The target is a VapC family toxin from a bacterial type II toxin-antitoxin system.

Target sequence: MRLLLDTHVYLWVRADSDRLPLRFREAIADPRNMKFISSLSTAEIAVKRAVGKLDFDGPMHRPLVELGFDELSFSHEHARVLDSLPLKHRDPFDRMLIAQAIAEGLTLVTVDAKFSQYDVSLLPSV

Starting nanobody, numbered sequentially along the chain: QLQLVESGGGLVQAGGSLRLSCTASGRVNTMGWFRQGPGKEREFVALIGKTLKGTYYADSVKGRFTISRDNAKNTLYLQMNSLKSEDTAVYYCAAERVDEEGLSYTIYWGKGTRVTVSS

This is the structural model for those sequences.
Amino acid sequence: MRLLLDTHVYLWVRADSDRLPLRFREAIADPRNMKFISSLSTAEIAVKRAVGKLDFDGPMHRPLVELGFDELSFSHEHARVLDSLPLKHRDPFDRMLIAQAIAEGLTLVTVDAKFSQYDVSLLPSV
Amino acid sequence: QLQLVESGGGLVQAGGSLRLSCTASGRVNTMGWFRQGPGKEREFVALIGKTLKGTYYADSVKGRFTISRDNAKNTLYLQMNSLKSEDTAVYYCAAERVDEEGLSYTIYWGKGTRVTVSS
């Protein structure tokens, strides 16, 4: 599988949280899976820090790269897919991640039920 | 409340070694070390996961410092070798948590332990 983490799962992996569902942990640990972290999640975290919603101080994505995650940048092509994406909810970072996953043929790793409203591949949490 | 208590700081000659410890009073996941040198801002040193078991180091300490943890004792370690005068700082233990809903991220800090490296 080619996996893309949403921002919550990204934070759970980065913090090594036991909130991370076992199925997600197993899929991330499987060396046969490609695992991606998006610059959109880094940007969302930066925005949240600036408005005082996250207290984070330290390297964000680099520790995950050393765990075998690949970096994924948001492109003009991803933005074009976003432009055609139905408006099912209002979170712009979620919608950008969904567009990126569709454009790149990735499976989103998320526990957020709102993502199921879109025509995008999702990894089952159970 | 989660409490982090550092120990093992002291005075050491350049080229020498020290081992820092940090004991957590409660459940922790990712832990790390930060430091603040004289007249400098606090900087990242190293971090270690609990279950994913990855380690990550600042470039300035890579190859000289080793982070480890003993989950049974709920204790974090930093083995510091080949110490330089530039390593003189207050060293802070940190524990990172994401809230139950994944909407906030919090760092808990120890009070720090002083390391002085002399020529």

All structures and binding outcomes here are computed predictions, not measurements.

## Design 1: R27→G and Y105→R

Placed in the starting binder, our first reference, R27→G and Y105→R shift predicted binding unfavorably. R27 normally forms a salt bridge with target D18, while Y105 rests against target L11, L54 and F56. The variant has no reliable pose, and this design cannot tell us which substitution is responsible.

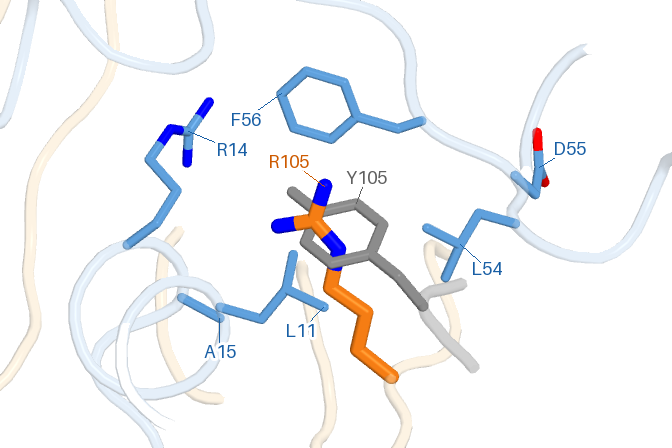
Y105→R overlaid on the reference pose near target L11, L54 and F56, with the old side chain gray, the new orange and target residues blue. These views use one predicted model apiece and draw its polar contacts as dashes; a bond that most other predictions lack is treated as absent in the text.

## Design 2: L52→F and I107→M

So here's the deal with L52→F and I107→M: the variant is predicted to bind far better. Binder position 52 keeps its backbone hydrogen bond to target D16, but its packing moves from V13 and D16 to R25. M107 retains isoleucine's contact with target F56, reaches D57 and adds a backbone hydrogen bond to D55. Either substitution could drive the gain, and both enter the reference.

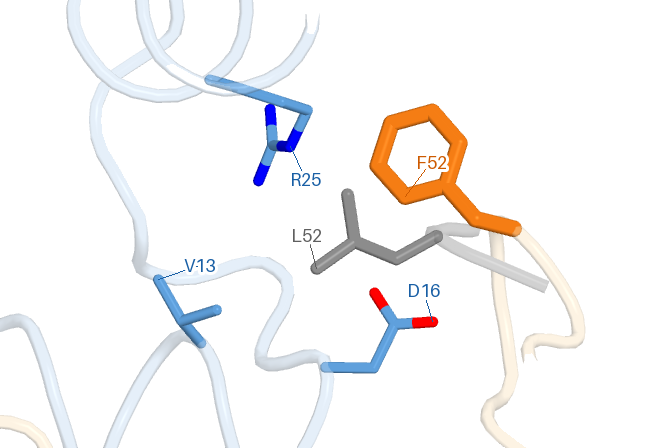
L52→F beside target V13, D16 and R25.

## Design 3: E96→K and L103→W

According to the prediction, E96→K and L103→W make the binder worse at holding the target. E96's salt bridge with target R14 disappears, and lysine finds no steady partner. The binder sits differently, with position 103 leaving target H8 for L72, H78 and E104. Repulsion from R14 or tryptophan's bulk could be responsible.

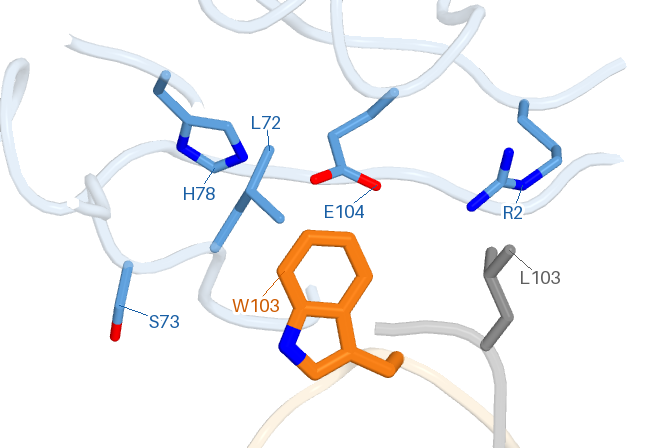
L103→W near target L72, H78 and E104, with the old binder overlaid on the new pose.

## Design 4: D99→P

The summary for D99→P: predicted binding stays about level. D99 only grazes target W12 and proline makes no lasting contact, so this side chain probably contributes little. The reference keeps D99.

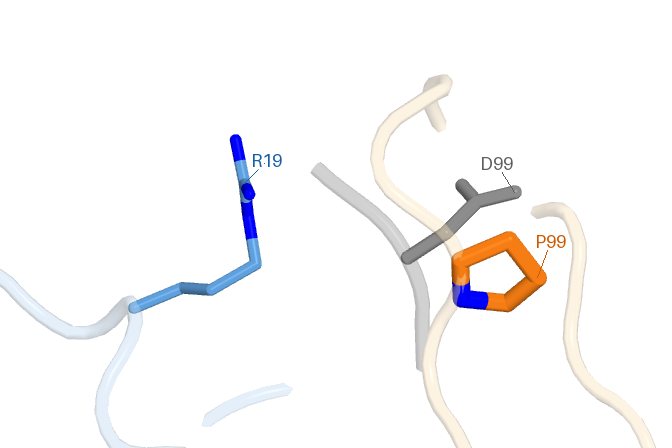
D99→P with target R19.

## Design 5: G49→S

G49→S, when placed in the reference, shifts predicted binding sharply for the worse. Glycine just brushes target D16, and the serine variant settles into no dependable pose. A small polar group may be unwelcome here, but the contacts don't explain so large a drop.

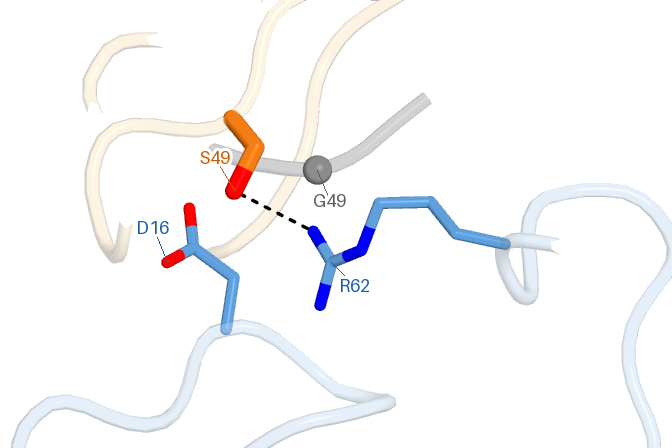
G49→S with target D16 and R62.

## Design 6: Y105→R

Here's the deal with Y105→R alone: modelled binding is far worse. Tyrosine lies against target L11, L54 and F56 while its backbone hydrogen-bonds to that of D55. With arginine, no trustworthy pose emerges, plausibly because burying a charge against this hydrophobic patch is costly.

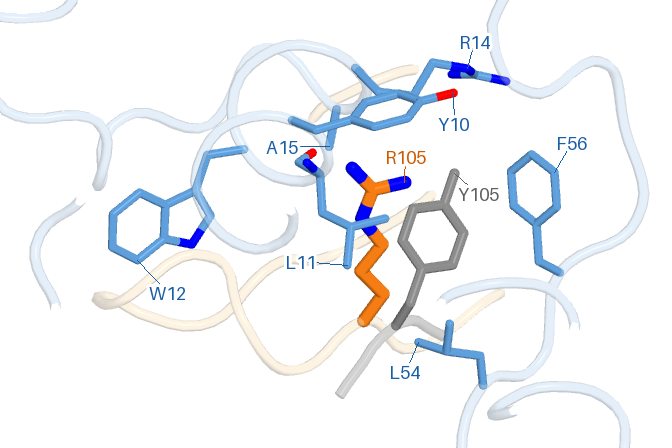
Y105→R overlaid on the reference pose near target L11, W12, L54 and F56.

## Design 7: L47→F

The prediction says L47→F makes the binder much worse at holding the target. Leucine touches target P63, whereas phenylalanine meets M60 and R62. Despite some gains elsewhere, binder F34 loses target D57 and G58, and binder R42 loses its salt bridge to D57. The larger ring may pry this part of the interface apart.

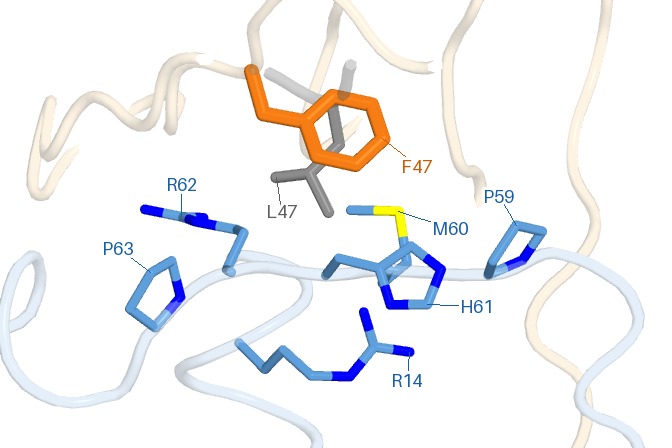
L47→F beside target M60, R62 and P63.

## Design 8: L103→T

For L103→T, the direction of predicted binding is downward. Leucine packs against target H8, while the shorter threonine only skims H8, K53 and L54. Other contacts rearrange too: binder F52 loses its hydrogen bond to target D16, and binder K62 its salt bridge to target E66. The cost may therefore arise away from the substitution.

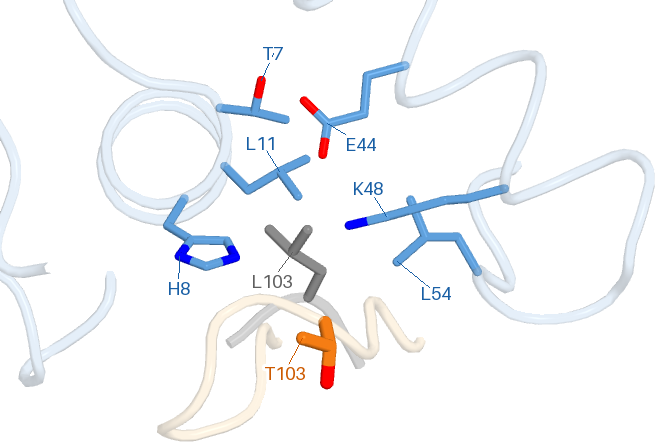
L103→T near target H8, L11 and L54.

## Design 9: Y56→D

Putting Y56→D into the reference shifts computed binding very unfavorably. The binder's tyrosine spans target P59, R62, P63 and E66, while aspartate offers only a salt bridge to R62. The pose moves, and binder T30 loses hydrogen bonds to the backbone of target R14 and A15. A charge pair seems a poor replacement for the ring's broad surface.

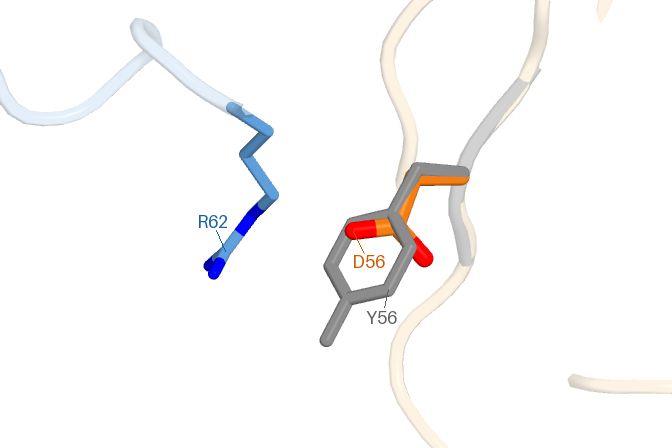
Y56→D beside target R62, with the old binder overlaid on the new pose.

## Design 10: L103→H

Here's the story with L103→H: the variant is expected to bind about the same. Histidine only grazes target H8, where leucine packs against it. That suggests weaker H8 contact alone does not explain threonine's result. The reference keeps L103.

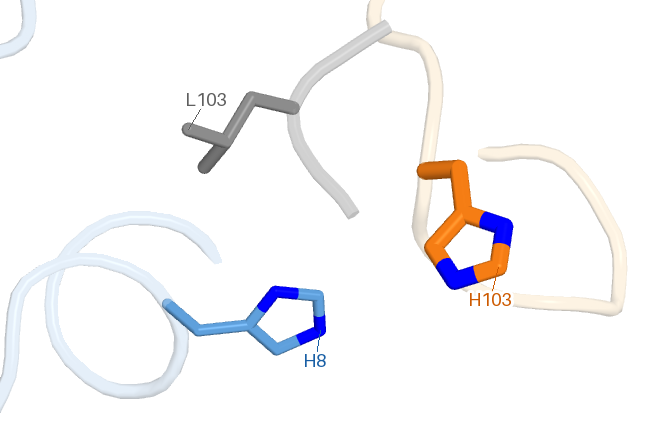
L103→H beside target H8, with the old binder overlaid on the new pose.

## Design 11: Y105→V

According to the prediction, Y105→V loosens the binder's hold. Valine preserves the backbone hydrogen bond with target D55 and contact with F56, but loses L11 and L54. The pose shifts, again costing binder T30 hydrogen bonds. Being hydrophobic appears insufficient without the reach to cover this patch.

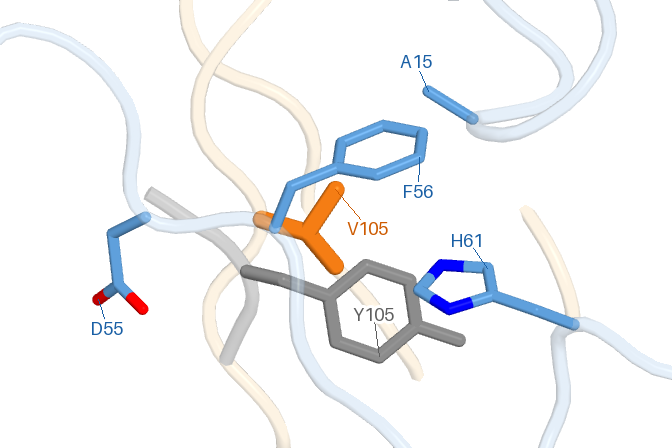
Y105→V near target D55 and F56, with the old binder overlaid on the new pose.

## Design 12: G49→F

The summary for G49→F: predicted binding moves steeply upward. Where glycine scarcely reaches target D16, phenylalanine packs against R14, D16, P63 and L67. Binder F52 also gains contact with target V13 and D16. The ring probably fills a partly hydrophobic gap that serine is too small and polar to suit. F49 joins the reference.

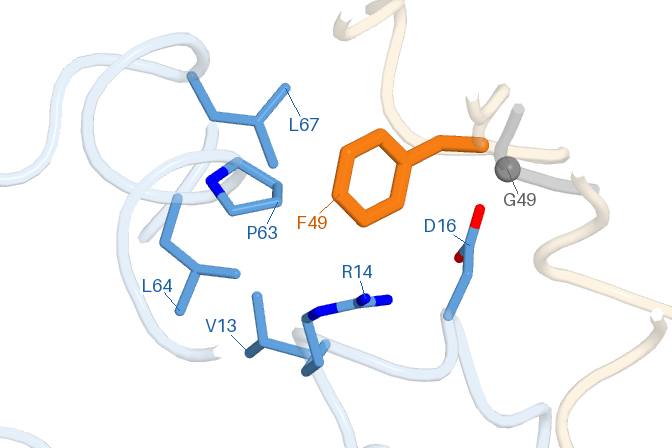
G49→F among target R14, D16, P63 and L67.

## Design 13: E96→Y

E96→Y, added to the reference, shifts predicted binding favorably. The salt bridge to target R14 becomes a hydrogen bond, and tyrosine also lies against target R14, A15 and F56 and hydrogen-bonds to the D57 backbone. Ring packing plus polar contacts apparently outweighs the lost charge pair. Y96 is carried forward.

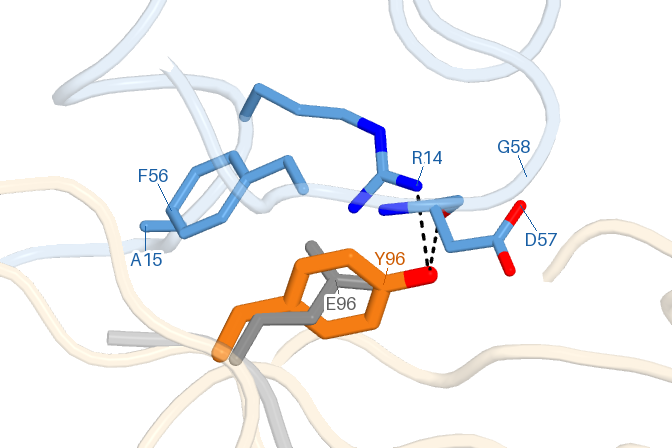
E96→Y beside target R14, A15, F56 and D57.

## Design 14: M107→R

So here's the deal with M107→R: it is predicted to bind far worse. Methionine packs against target D55 and F56, with a backbone hydrogen bond to D55. Arginine trades these for packing and a salt bridge with target D57, while binder R42 loses its own bridge there. The arginines may be competing for one partner.

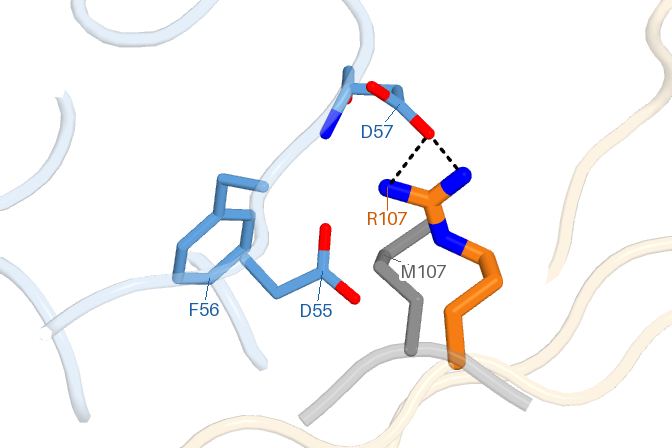
M107→R beside target D55, F56 and D57.

## Design 15: T51→H

In the prediction, T51→H makes the binder neither better nor worse at holding the target. Both residues touch target R25 and hydrogen-bond to D16 through their backbone, which may explain the tolerance. Histidine's extra packing against D16 brings no clear benefit, and T51 stays.

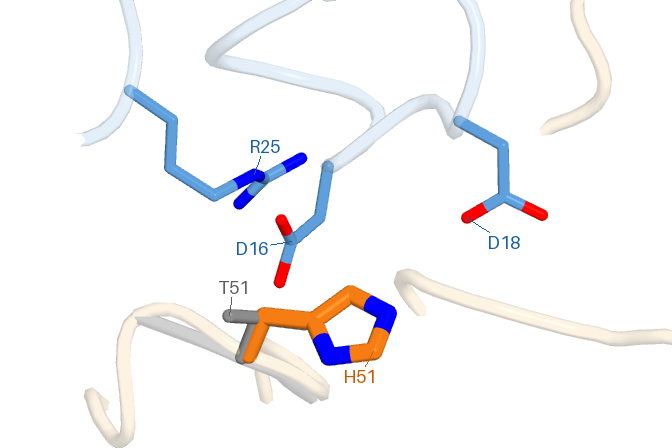
T51→H near target D16, D18 and R25.

## Design 16: V98→H

For V98→H, computed binding heads downward. Valine sits against target W12 and S17, whereas histidine turns to R19, and binder G102 loses its backbone hydrogen bond to W12. A compact nonpolar side chain probably seats this loop better.

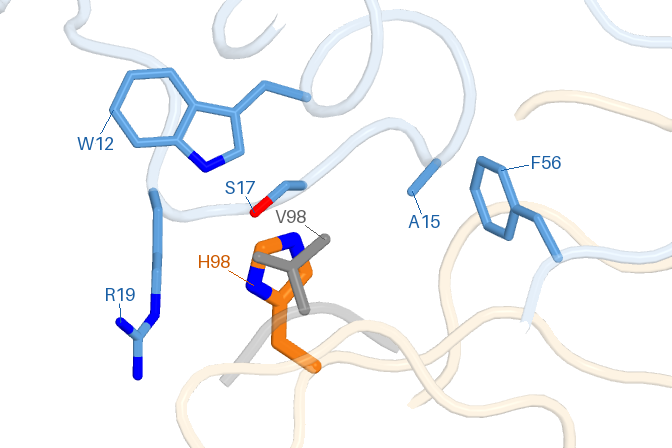
V98→H near target W12, S17 and R19.

## Design 17: Y56→F

Placed in the reference, Y56→F leaves predicted binding about where it was. Phenylalanine covers the same target residues: P59, R62, P63 and E66. Together with the aspartate result, this suggests that the ring matters more than the hydroxyl. The reference keeps Y56.

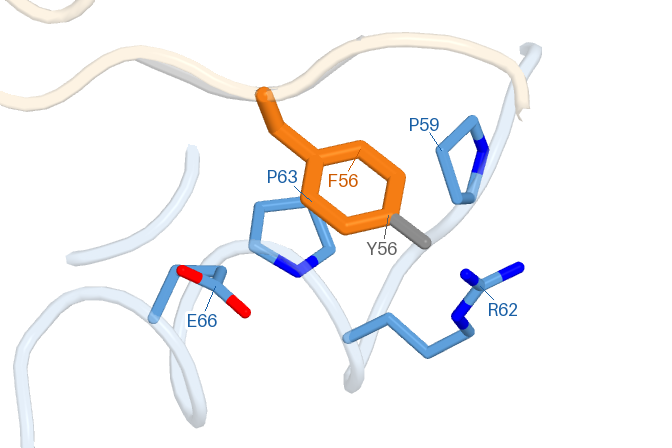
Y56→F against target P59, R62, P63 and E66.

## What this target wants

The best design carries G49→F, L52→F, E96→Y and I107→M. Its interface is confidently modelled, and it is predicted to bind far better than the start.

Final sequence: QLQLVESGGGLVQAGGSLRLSCTASGRVNTMGWFRQGPGKEREFVALIFKTFKGTYYADSVKGRFTISRDNAKNTLYLQMNSLKSEDTAVYYCAAYRVDEEGLSYTMYWGKGTRVTVSS

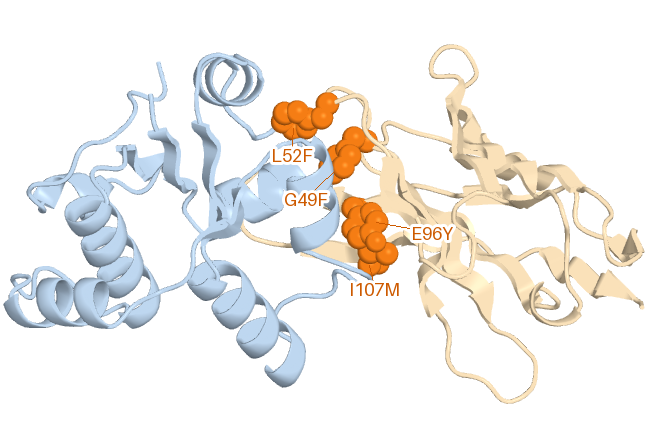
The final complex, with the target pale blue, the binder pale orange and side chains that differ from the start as orange spheres.

The predictions favor well-placed aromatic rings: binder F49 against target P63 and L67, Y96 against target R14 and F56, Y105 across target L11, L54 and F56, and tyrosine or phenylalanine at binder position 56 over target P59 and P63. Binder F52 and M107, which contact target R25 and F56 respectively, are favored as a pair. Around this packing, binder T30 and the backbone of positions 50 to 52 hydrogen-bond to the target's R14 to D16 stretch.

Size is not rewarded everywhere. On the binder, leucine fares better than phenylalanine at 47 and valine better than histidine at 98, while 103 accepts leucine or histidine more readily than threonine. The predictions also disfavor serine at 49, valine at 105 and replacing the packing side chains at 56, 105 or 107 with the charged ones tried, even where a new salt bridge forms.